Interviewer: The target is the copper chaperone PCu(A)C from Piscirickettsiaceae, and the binder is a nanobody.
Target, numbered from 1 along the chain: MKKNTLLSFFQNKSYAAAAILLSSLFISTMASAMSKDEASQIEVSNPYAREVPPGAMASASFMMLKNTSDHDIYLIEADSKVAKNVELHTHINDNGVMRMRQVPDIKIPAHGMAMLQPGGFHIMLIGLQQKLVKGENIQVKLTFKDGSHKTVTMPVKAIQGMGGMMHMHNM
Starting binder, numbered the same way: QVQLAESGGGLVQPGGSLRLSCSASGGFFIGFQMGWYRQAPGKQRELVASIFLITGGDTNYADSVKGRFTISRDNVEKRVYLEMNNLKPEDTAVYYCNALTDSGNYWGQGTQVTVSS

Computed backbone of the complex, before any changes:
């Protein structure tokens, strides 16, 4: 009878010691979780991919990237399962002819934004591996210079409605 | 706003050849891909050939035209060409030039190709 009381007391102390050790591990884990990476400081708005006719080899993706941090952030890579190759592009003036050119990165200024838009910076989806169907979603993974990443879900949108009269019915 | 104009269509005998031309106007020539589509009566518009404008000029052809048709470009003159050789009656269609740009998807008015004995 006296033995059971002593065993219960020792078992309770063991649980208390384990609880203290688990609490210290939990505190360390919470401290690590409060670190911020570059991807978490980028806000994405108005993302979309462009619908293209059947058999097109490429399309493009557009979005606004807002940087909420106090330092410049660089988008260095994008990827998507819908394309064999994904590239960051801009336009350059080559003796009066505007041409698309791949760039190694896109700068998103501290407390500023980068517009990925027609006629400017954009994401090229090259070697399309699936149809891009208007109204459906695709995913594009953005990778930043610190190695952090963010996956953006975006709708496929038709191109400018103003050009619709030149489109054939079964496009 | 890009505007596209096709030329070079016409009537030709089976086994003959045609060269289609597409010229772009209305701004800078800012395309990542140009191509040719065709539509025969009662059929859906289909890809014939396409060419990249932003890399080494990679091309794509419909299986039905491989080895007979060749797409090429001239960015200095803002033109895309389709050389069509060994034409067959089933190649009869309206041929449309297409430009894929970051600002839009543009089509020409079409040029008729008729292959008839």
């Amino acid at each position: 009878m006296k033995k059971n009381t002593l065993l219960s007391f020792f078992q309770n102390k063991s649980y208390a010691a384990a609880a203290i050790l688990l609490s210290s591990l939990f505190i360390s884990t919470m401290a690590s979780a409060m670190s911020k990476d570059e991807a978490s400081q980028i806000e994405v708005s108005n993302p979309y991919a462009r619908e293209v006719p059947p058999g097109a080899m490429a399309s493009a993706s557009f979005m606004m990237l807002k940087n909420t941090s106090d330092h410049d952030i660089y988008l260095i890579e994008a990827d998507s399962k819908v394309a064999k190759n994904v590239e960051l592009h801009t336009h350059i003036n080559d003796n009066g002819v505007m041409r698309m050119r791949q760039v190694p990165d896109i700068k998103i200024p501290a407390h500023g934004m980068a517009m990925l838009q027609p006629g400017g910076f954009h994401i090229m989806l090259i070697g399309l591996q699936q149809k891009l169907v208007k109204g459906e979603n695709i995913q594009v993974k953005l990778t930043f210079k610190d190695g952090s990443h963010k996956t953006v879900t975006m709708p496929v949108k038709a191109i400018q409605g103003m050009g619709g009269m030149m489109h054939m019915h079964n496009m | 706003q890009v505007q596209l104009a096709e030329s070079g269509g016409g009537l030709v005998q089976p086994g003959g050849s045609l060269r289609l031309s597409c010229s772009a106007s209305g701004g800078f020539f800012i395309g990542f891909q140009m191509g040719w589509y065709r539509q025969a009566p009662g059929k859906q518009r289909e890809l014939v050939a396409s060419i990249f404008l932003i890399t080494g000029g990679d091309t794509n052809y419909a299986d039905s035209v491989k080895g007979r048709f060749t797409i090429s470009r001239d960015n200095v003159e803002k033109r895309v060409y389709l050389e069509m050789n060994n034409l067959k009656p089933e190649d009869t269609a309206v041929y449309y030039c297409n430009a894929l740009t970051d600002s839009g998807n543009y089509w020409g008015q079409g040029t008729q190709v008729t292959v008839s004995s």
Nothing here is measured in a lab: a structure prediction model supplies the structures, and its interface score decides how each edit's effect is called.

Interviewer: The first step makes two edits, Gln33Glu in CDR1 and Ser103Ala in CDR3. What do the old residues touch?

Designer: Gln33 packs on the target's Met57, and its side chain hydrogen-bonds to that residue's backbone. Ser103 only grazes the target's Arg50, Pro118 and Gln160. Together the edits are predicted to boost binding by a large margin, and they are carried forward. Glu33 now reaches the backbones of both Met57 and Ala58 and packs on Ala56 as well, while Ala103 still makes only light contact. Elsewhere, the binder's Asn105 gains a hydrogen bond to Arg50. Glutamate's charge probably strengthens its hydrogen bonds, but nothing here separates its share from that of Ala103.

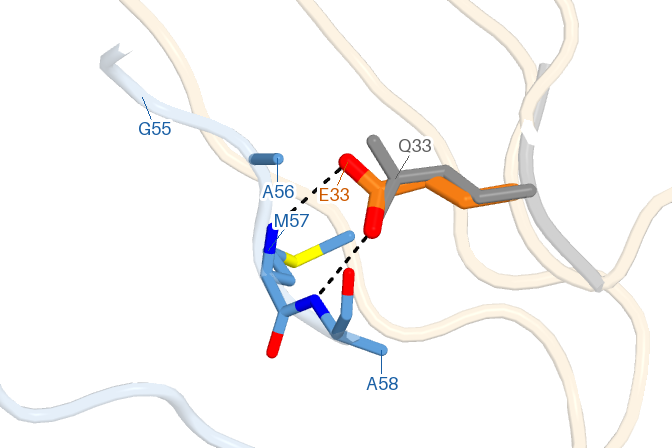
The edit Gln33Glu, old side chain in gray and new one in orange, beside the target's Gly55, Ala56, Met57 and Ala58 in blue. Each close-up shows one of several predicted models, with close polar atoms joined by dashes; some don't hold up in repeat predictions, and the text doesn't count them.

Interviewer: Next come Phe52Ile in CDR2 and Asn105Lys in CDR3. What is at stake?

Designer: Phe52 packs on the target's Ala58, Met124 and Ile126. Asn105 hydrogen-bonds to Arg50 and to the backbone of Glu51. The pair is predicted to be highly damaging, so the best design so far stays as it is. The model can't place this variant with confidence, which leaves no new contacts to interpret. One plausible factor is lysine's positive charge, which would sit poorly near Arg50, though losing the aromatic ring at 52 may matter just as much.

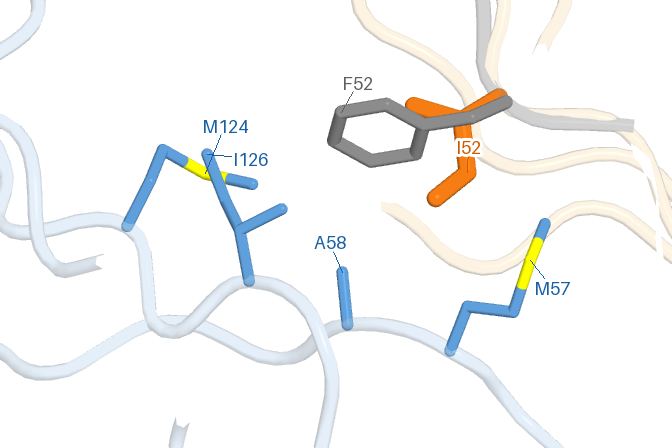
The edit Phe52Ile, laid onto the earlier design's pose, near the target's Met57, Ala58, Met124 and Ile126.

Interviewer: The following step turns to two small CDR3 residues, with Ala103Asp and Gly104Leu.

Designer: Both have little to lose: Ala103 lightly touches the target's Arg50, Pro118 and Ile159, and Gly104 brushes Arg50. The edits are tolerated, with no real change in score, and are not kept. Asp103 packs on Pro118. Leu104 packs on Met162, and its backbone bonds to Arg50. Neighboring binder residues also pick up contacts with Met162, but Asn105 loses its bond to Glu51's backbone. Gains and losses may simply offset each other.

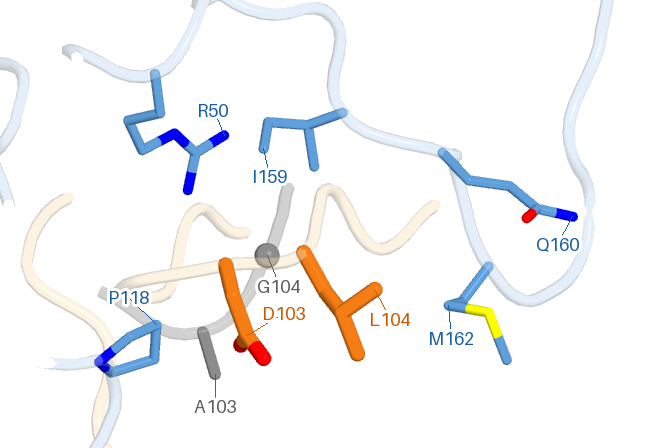
The edits Ala103Asp and Gly104Leu, with the target's Arg50, Pro118, Ile159, Gln160 and Met162.

Interviewer: Now Thr101Asp and Asn105Met, both in CDR3. What do the originals do?

Designer: Thr101 hydrogen-bonds to the target's Arg50 through its own backbone, and Asn105 holds Arg50 and the backbone of Glu51 with its side chain. This variant scores below the best design so far, which stands. Asp101 keeps the backbone bond. Met105 packs on Pro53 and Ile159 but makes neither of asparagine's hydrogen bonds, and in CDR2 Ile54 loses its packing on His89 and Met100. A nonpolar side chain at 105 can't replace those polar contacts, which is a likely reason, though Asp101 may contribute.

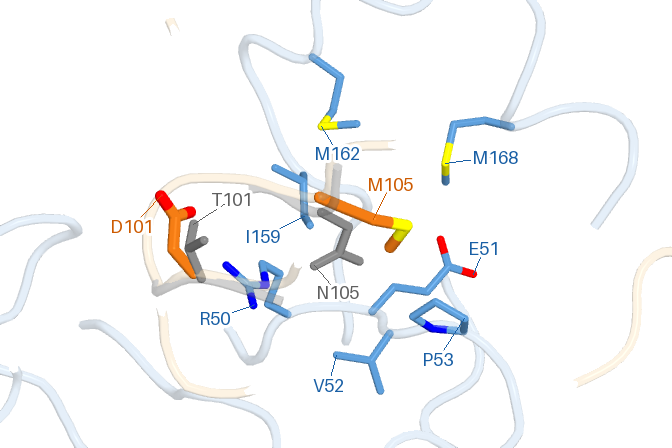
The edits Thr101Asp and Asn105Met, with the target's Arg50, Glu51, Val52, Pro53, Ile159, Met162 and Met168.

Interviewer: Position 105 comes up again, this time as Asn105Ser, together with Ala103Ser.

Designer: The starting contacts are the same: two hydrogen bonds from Asn105 and only light touches from Ala103. The double edit is expected to be a weaker binder and is dropped. Ser105 packs on the target's Ile159 but makes neither hydrogen bond, and the backbone bond from Thr101 to Arg50 goes too. Serine is polar but shorter than asparagine, so it may not reach. Ser103 touches the same residues as Ala103 did.

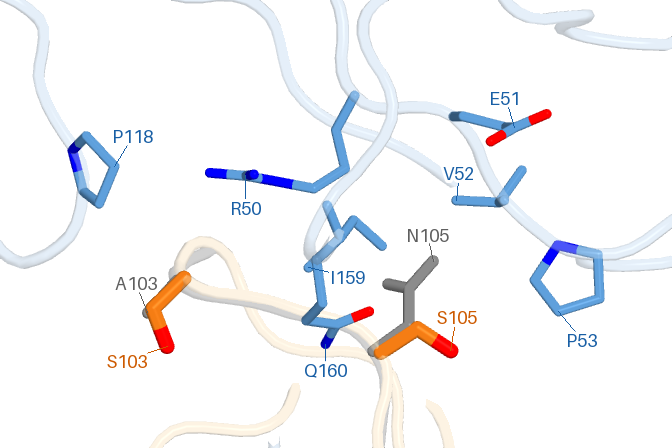
The edits Ala103Ser and Asn105Ser, with the target's Arg50, Glu51, Val52, Pro53, Pro118, Ile159 and Gln160.

Interviewer: What about Thr55Leu in CDR2 with Asp102Gly in CDR3?

Designer: Thr55 has no steady contact. Asp102 is busy: its backbone bonds to the target's Arg50, its side chain bonds to His91 and to Gly119's backbone, and it packs on Phe62, Met100 and Pro118. The pair is predicted to destabilize the complex severely, and it is rejected. Leu55 gains packing on Ile126, but Gly102 keeps only a backbone-to-backbone bond with Gly119. Glycine has no side chain to fill that pocket, which probably accounts for much of the loss.

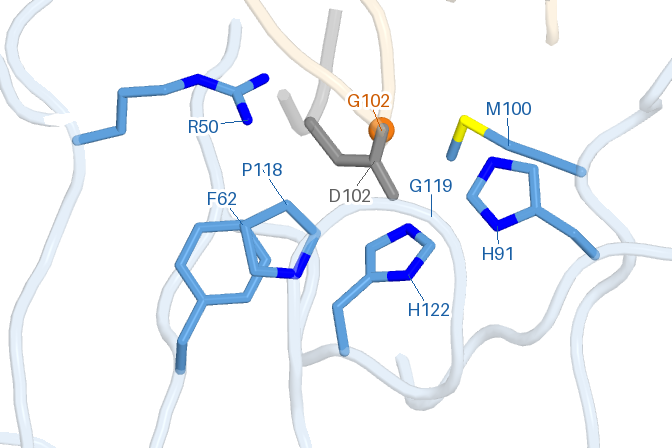
The edit Asp102Gly, with the target's Arg50, Phe62, His91, Met100, Pro118, Gly119 and His122.

Interviewer: Then Ile51Leu in CDR2 and Gly104Val in CDR3.

Designer: Ile51 just grazes the target's Met57, and Gly104 just grazes Arg50. The score hardly moves, so the best design so far is unchanged. Leu51 grazes Met57 as before. Val104 packs on Met162, and Asn105 swaps its bond to Glu51's backbone for a backbone-to-backbone bond with Met162. As with leucine at 104, extra nonpolar contact brings no predicted advantage.

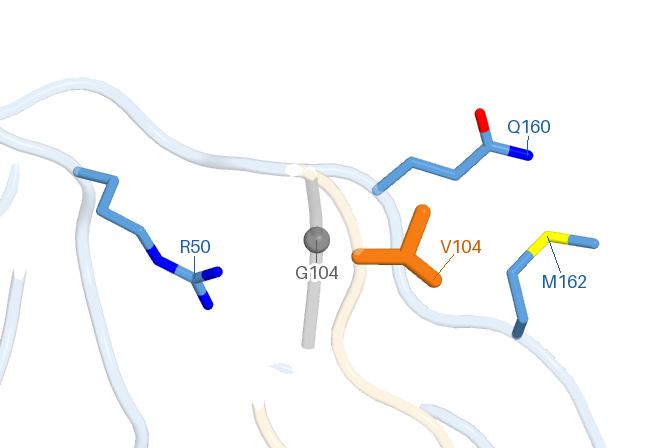
The edit Gly104Val, with the target's Arg50, Gln160 and Met162.

Interviewer: Phe29Leu in CDR1 and Ile54Leu in CDR2 are next. Do those residues matter?

Designer: Phe29 has no steady contact, while Ile54 packs on the target's His89 and Met100. The two edits are predicted to be advantageous, a plain gain, and both are carried forward. Yet Leu54 packs only on Met100, Leu29 still touches nothing steadily, and Ile30 loses its packing on Met98. The contacts don't explain the improvement, and the two edits can't be told apart.

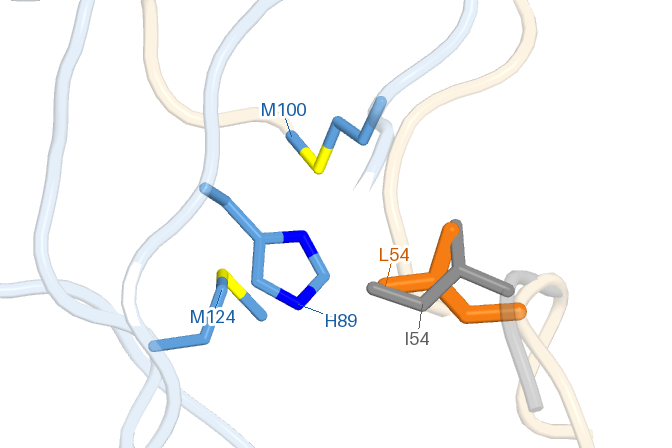
The edit Ile54Leu, with the target's His89, Met100 and Met124.

Interviewer: The next step pairs Phe32Tyr in CDR1 with Asp102Val in CDR3.

Designer: Phe32 packs on the target's Ala58, Ser59, Met100 and Met124, and Asp102 still has its full set of contacts. This variant is predicted to bind about as well as the best design so far, which is retained. Tyr32 keeps most of the packing and adds hydrogen bonds to Arg50 and Ala58's backbone. Val102 keeps its backbone bond to Arg50 and packs on Ala60, Phe62, Met100, Pro118 and His122. Tyrosine preserves the aromatic ring, and valine's nonpolar packing may make up for the polar bonds lost at 102.

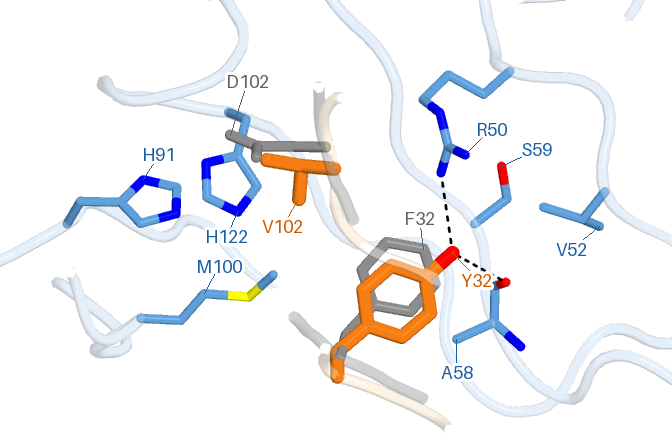
The edits Phe32Tyr and Asp102Val, with the target's Arg50, Val52, Ala58, Ser59, His91, Met100 and His122.

Interviewer: Now two phenylalanines go in: Glu33Phe in CDR1 and Ser50Phe in CDR2.

Designer: Glu33 packs on the target's Ala56 and Met57 and hydrogen-bonds to the backbones of Met57 and Ala58. Ser50 skims Gly55 and Met57. The edits are predicted to diminish binding drastically, and neither is kept. No reliable pose emerges, so the new contacts are unknown. Phenylalanine can't make glutamate's hydrogen bonds, though the added bulk at 50 could also be to blame.

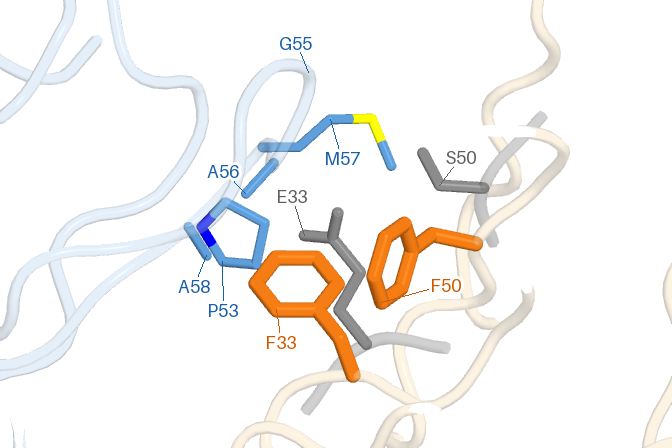
The edits Glu33Phe and Ser50Phe, with the target's Pro53, Gly55, Ala56, Met57 and Ala58.

Interviewer: And Ile30Leu in CDR1 with Ala103Trp in CDR3?

Designer: By now Ile30 barely reaches the target's Met98, and Ala103 makes its usual light touches. The pair is tolerated without a gain, so it isn't adopted. Leu30 has no steady contact. Trp103 packs on Pro118, Gly119 and Met166, but Asp102 loses its bond to His91. That loss may cancel what the large ring adds.

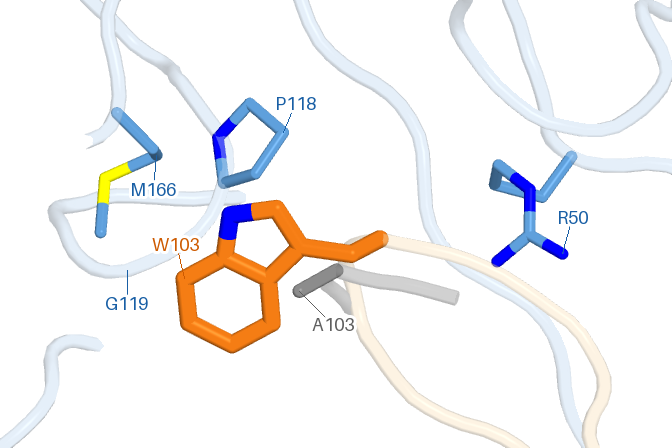
The edit Ala103Trp, with the target's Arg50, Pro118, Gly119 and Met166.

Interviewer: Position 32 returns as Phe32Lys, alongside Thr59Ser in CDR2.

Designer: Phe32 has its four packing partners, the target's Ala58, Ser59, Met100 and Met124; Thr59 only skims Met57. The variant scores far below the best design so far, which holds. Lys32 does little more than graze Met100, and Ser59 touches nothing steadily. A charged, flexible chain is a poor substitute for an aromatic ring on a largely nonpolar patch, the likeliest reason here.

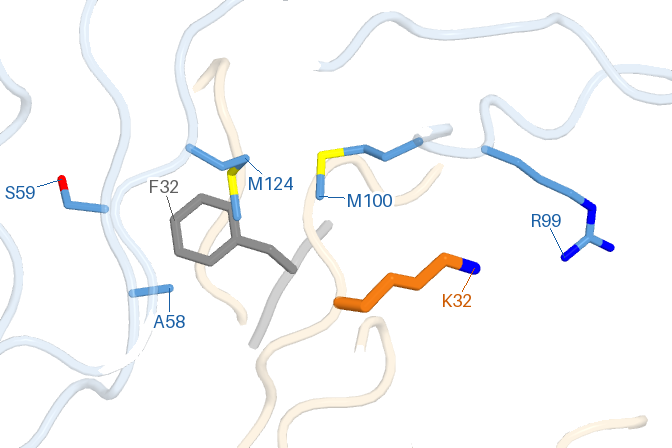
The edit Phe32Lys, with the target's Ala58, Ser59, Arg99, Met100 and Met124.

Interviewer: Next are Gly31Pro in CDR1 and Asp102Thr in CDR3.

Designer: Gly31 makes no steady contact, while Asp102 has the bonds and packing already described. This step is predicted to stabilize the complex, a plain improvement, and both edits are carried forward. Thr102 keeps the backbone bond to the target's Arg50 and the side-chain bond to Gly119's backbone. It packs on Phe62, His91, Pro118 and His122, giving up the bond to His91 and the packing on Met100. Leu29 now packs on His91 and Gly119. Threonine's mix of methyl and hydroxyl may suit this mixed pocket, but Pro31, though it touches nothing, could share the credit.

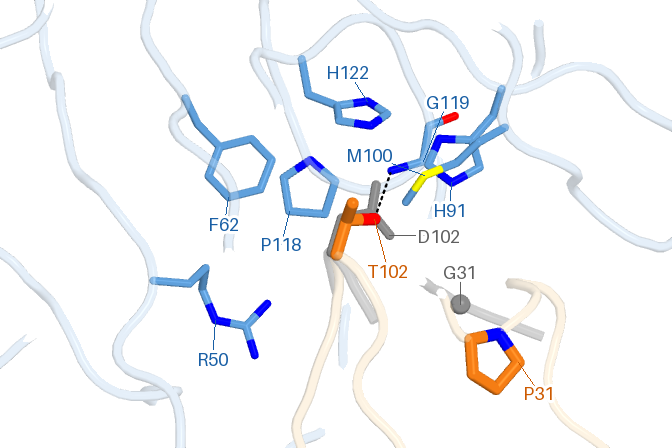
The edits Gly31Pro and Asp102Thr, with the target's Arg50, Phe62, His91, Met100, Pro118, Gly119 and His122.

Interviewer: Both key loops change again, with Phe32Ile and Thr102Ser.

Designer: Phe32 still packs on its four target residues, and Thr102 has the contacts just listed. The edits are predicted to be severely damaging and are discarded. Ile32 packs only on Met100 and Met124. Ser102 keeps its backbone bond to Arg50, bonds to His91 and packs on His122, but loses Phe62, Pro118 and Gly119. Both new side chains are smaller, which fits the lost packing.

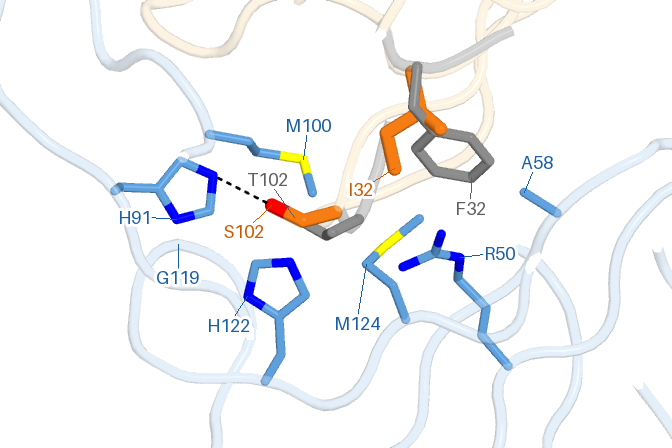
The edits Phe32Ile and Thr102Ser, with the target's Arg50, Ala58, His91, Met100, Gly119, His122 and Met124.

Interviewer: The same positions then take Phe32Leu and Thr102Gln.

Designer: The old residues and their contacts are unchanged. This version is expected to be a much weaker binder, and the best design so far remains. The model finds no trustworthy pose, so there are no contacts to compare. Leucine is nonpolar but lacks the flat ring, a possible cause; the longer glutamine may also fit badly.

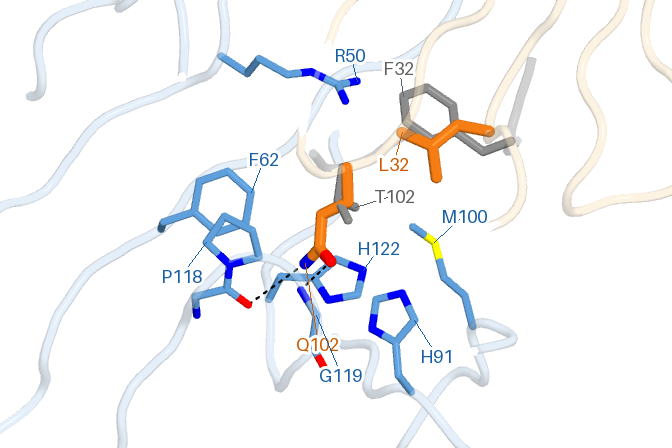
The edits Phe32Leu and Thr102Gln, with the target's Arg50, Phe62, His91, Met100, Gln117, Pro118, Gly119 and His122.

Interviewer: Then Phe28Ile and Ile30Pro, both in CDR1.

Designer: Phe28 and Ile30 each share a backbone-to-backbone bond with the target's Met98, and Ile30 also packs on Val97 and Arg99. The change is predicted to be neutral and isn't kept. Ile28 only skims Met98, while Pro30 packs on His91, Met98 and Arg99. New packing may balance the lost backbone bonds.

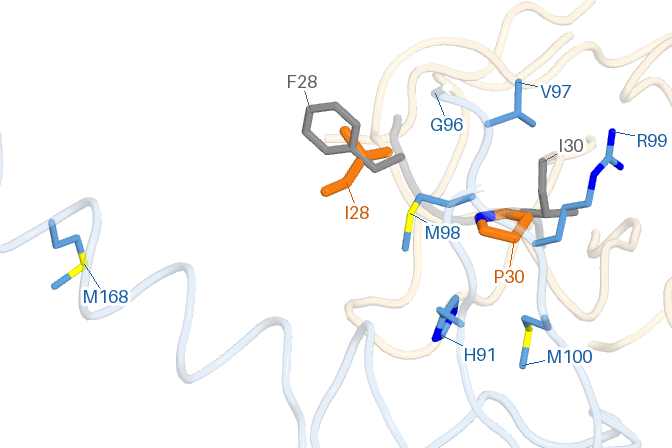
The edits Phe28Ile and Ile30Pro, with the target's His91, Gly96, Val97, Met98, Arg99, Met100 and Met168.

Interviewer: Phe28Ile appears once more, now with Thr101Asn in CDR3.

Designer: Phe28 and Thr101 both work through their backbones, bonding to the target's Met98 and Arg50 respectively. Again the score stays level, and the edits are left out. Both backbone bonds survive, and Ile28 adds packing on Met98. With the backbone doing the bonding, the side chain probably matters less.

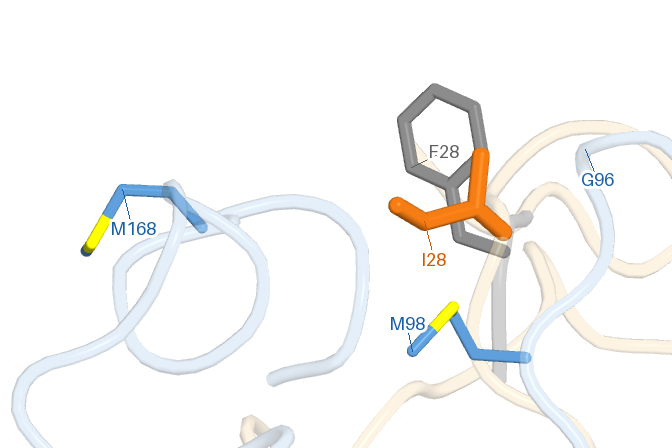
The edit Phe28Ile, with the target's Gly96, Met98 and Met168.

Interviewer: So which design finishes best?

Designer: The one carrying Gln33Glu, Ser103Ala, Phe29Leu, Ile54Leu, Gly31Pro and Asp102Thr. It is predicted to be a far stronger binder than the start, with a confident modelled interface.
Final binder: QVQLAESGGGLVQPGGSLRLSCSASGGFLIPFEMGWYRQAPGKQRELVASIFLLTGGDTNYADSVKGRFTISRDNVEKRVYLEMNNLKPEDTAVYYCNALTTAGNYWGQGTQVTVSS

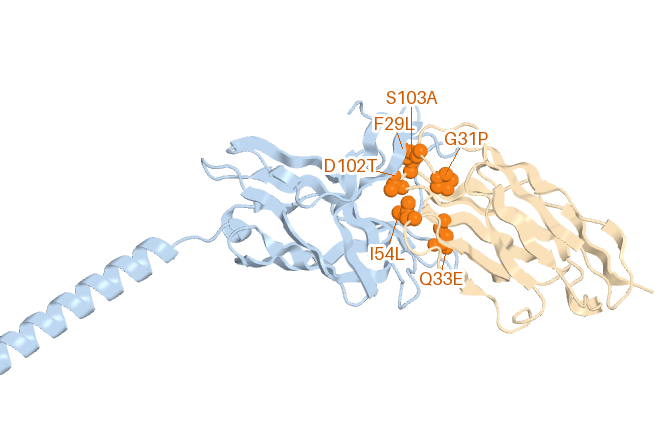
The whole final complex, target in pale blue and binder in pale orange, with the side chains that differ from the start as orange spheres.

Interviewer: What does this target want from a binder?

Designer: The predictions favor an aromatic residue at 32, against the target's Ala58, Ser59, Met100 and Met124. Tyrosine is tolerated there, while lysine, isoleucine and leucine all come with large losses, each alongside another edit. At 33 they favor glutamate, bonding to the backbones of Met57 and Ala58; phenylalanine is best avoided.

Position 102 sits in a mixed pocket around Phe62, His91, Pro118 and His122. Threonine looks best, and aspartate and valine are workable. Glycine, serine and glutamine appear only in much weaker variants, though never alone.

Phenylalanine at 52 and leucine at 54 supply nonpolar packing, with the case for each resting on a paired edit. Asparagine at 105 is worth keeping, since lysine, methionine and serine all come with losses, but its contacts shift and are not steady in the final model. Positions 28, 30, 101 and 104 look more forgiving, and filling 103 or 104 with bulk adds contacts without a predicted gain.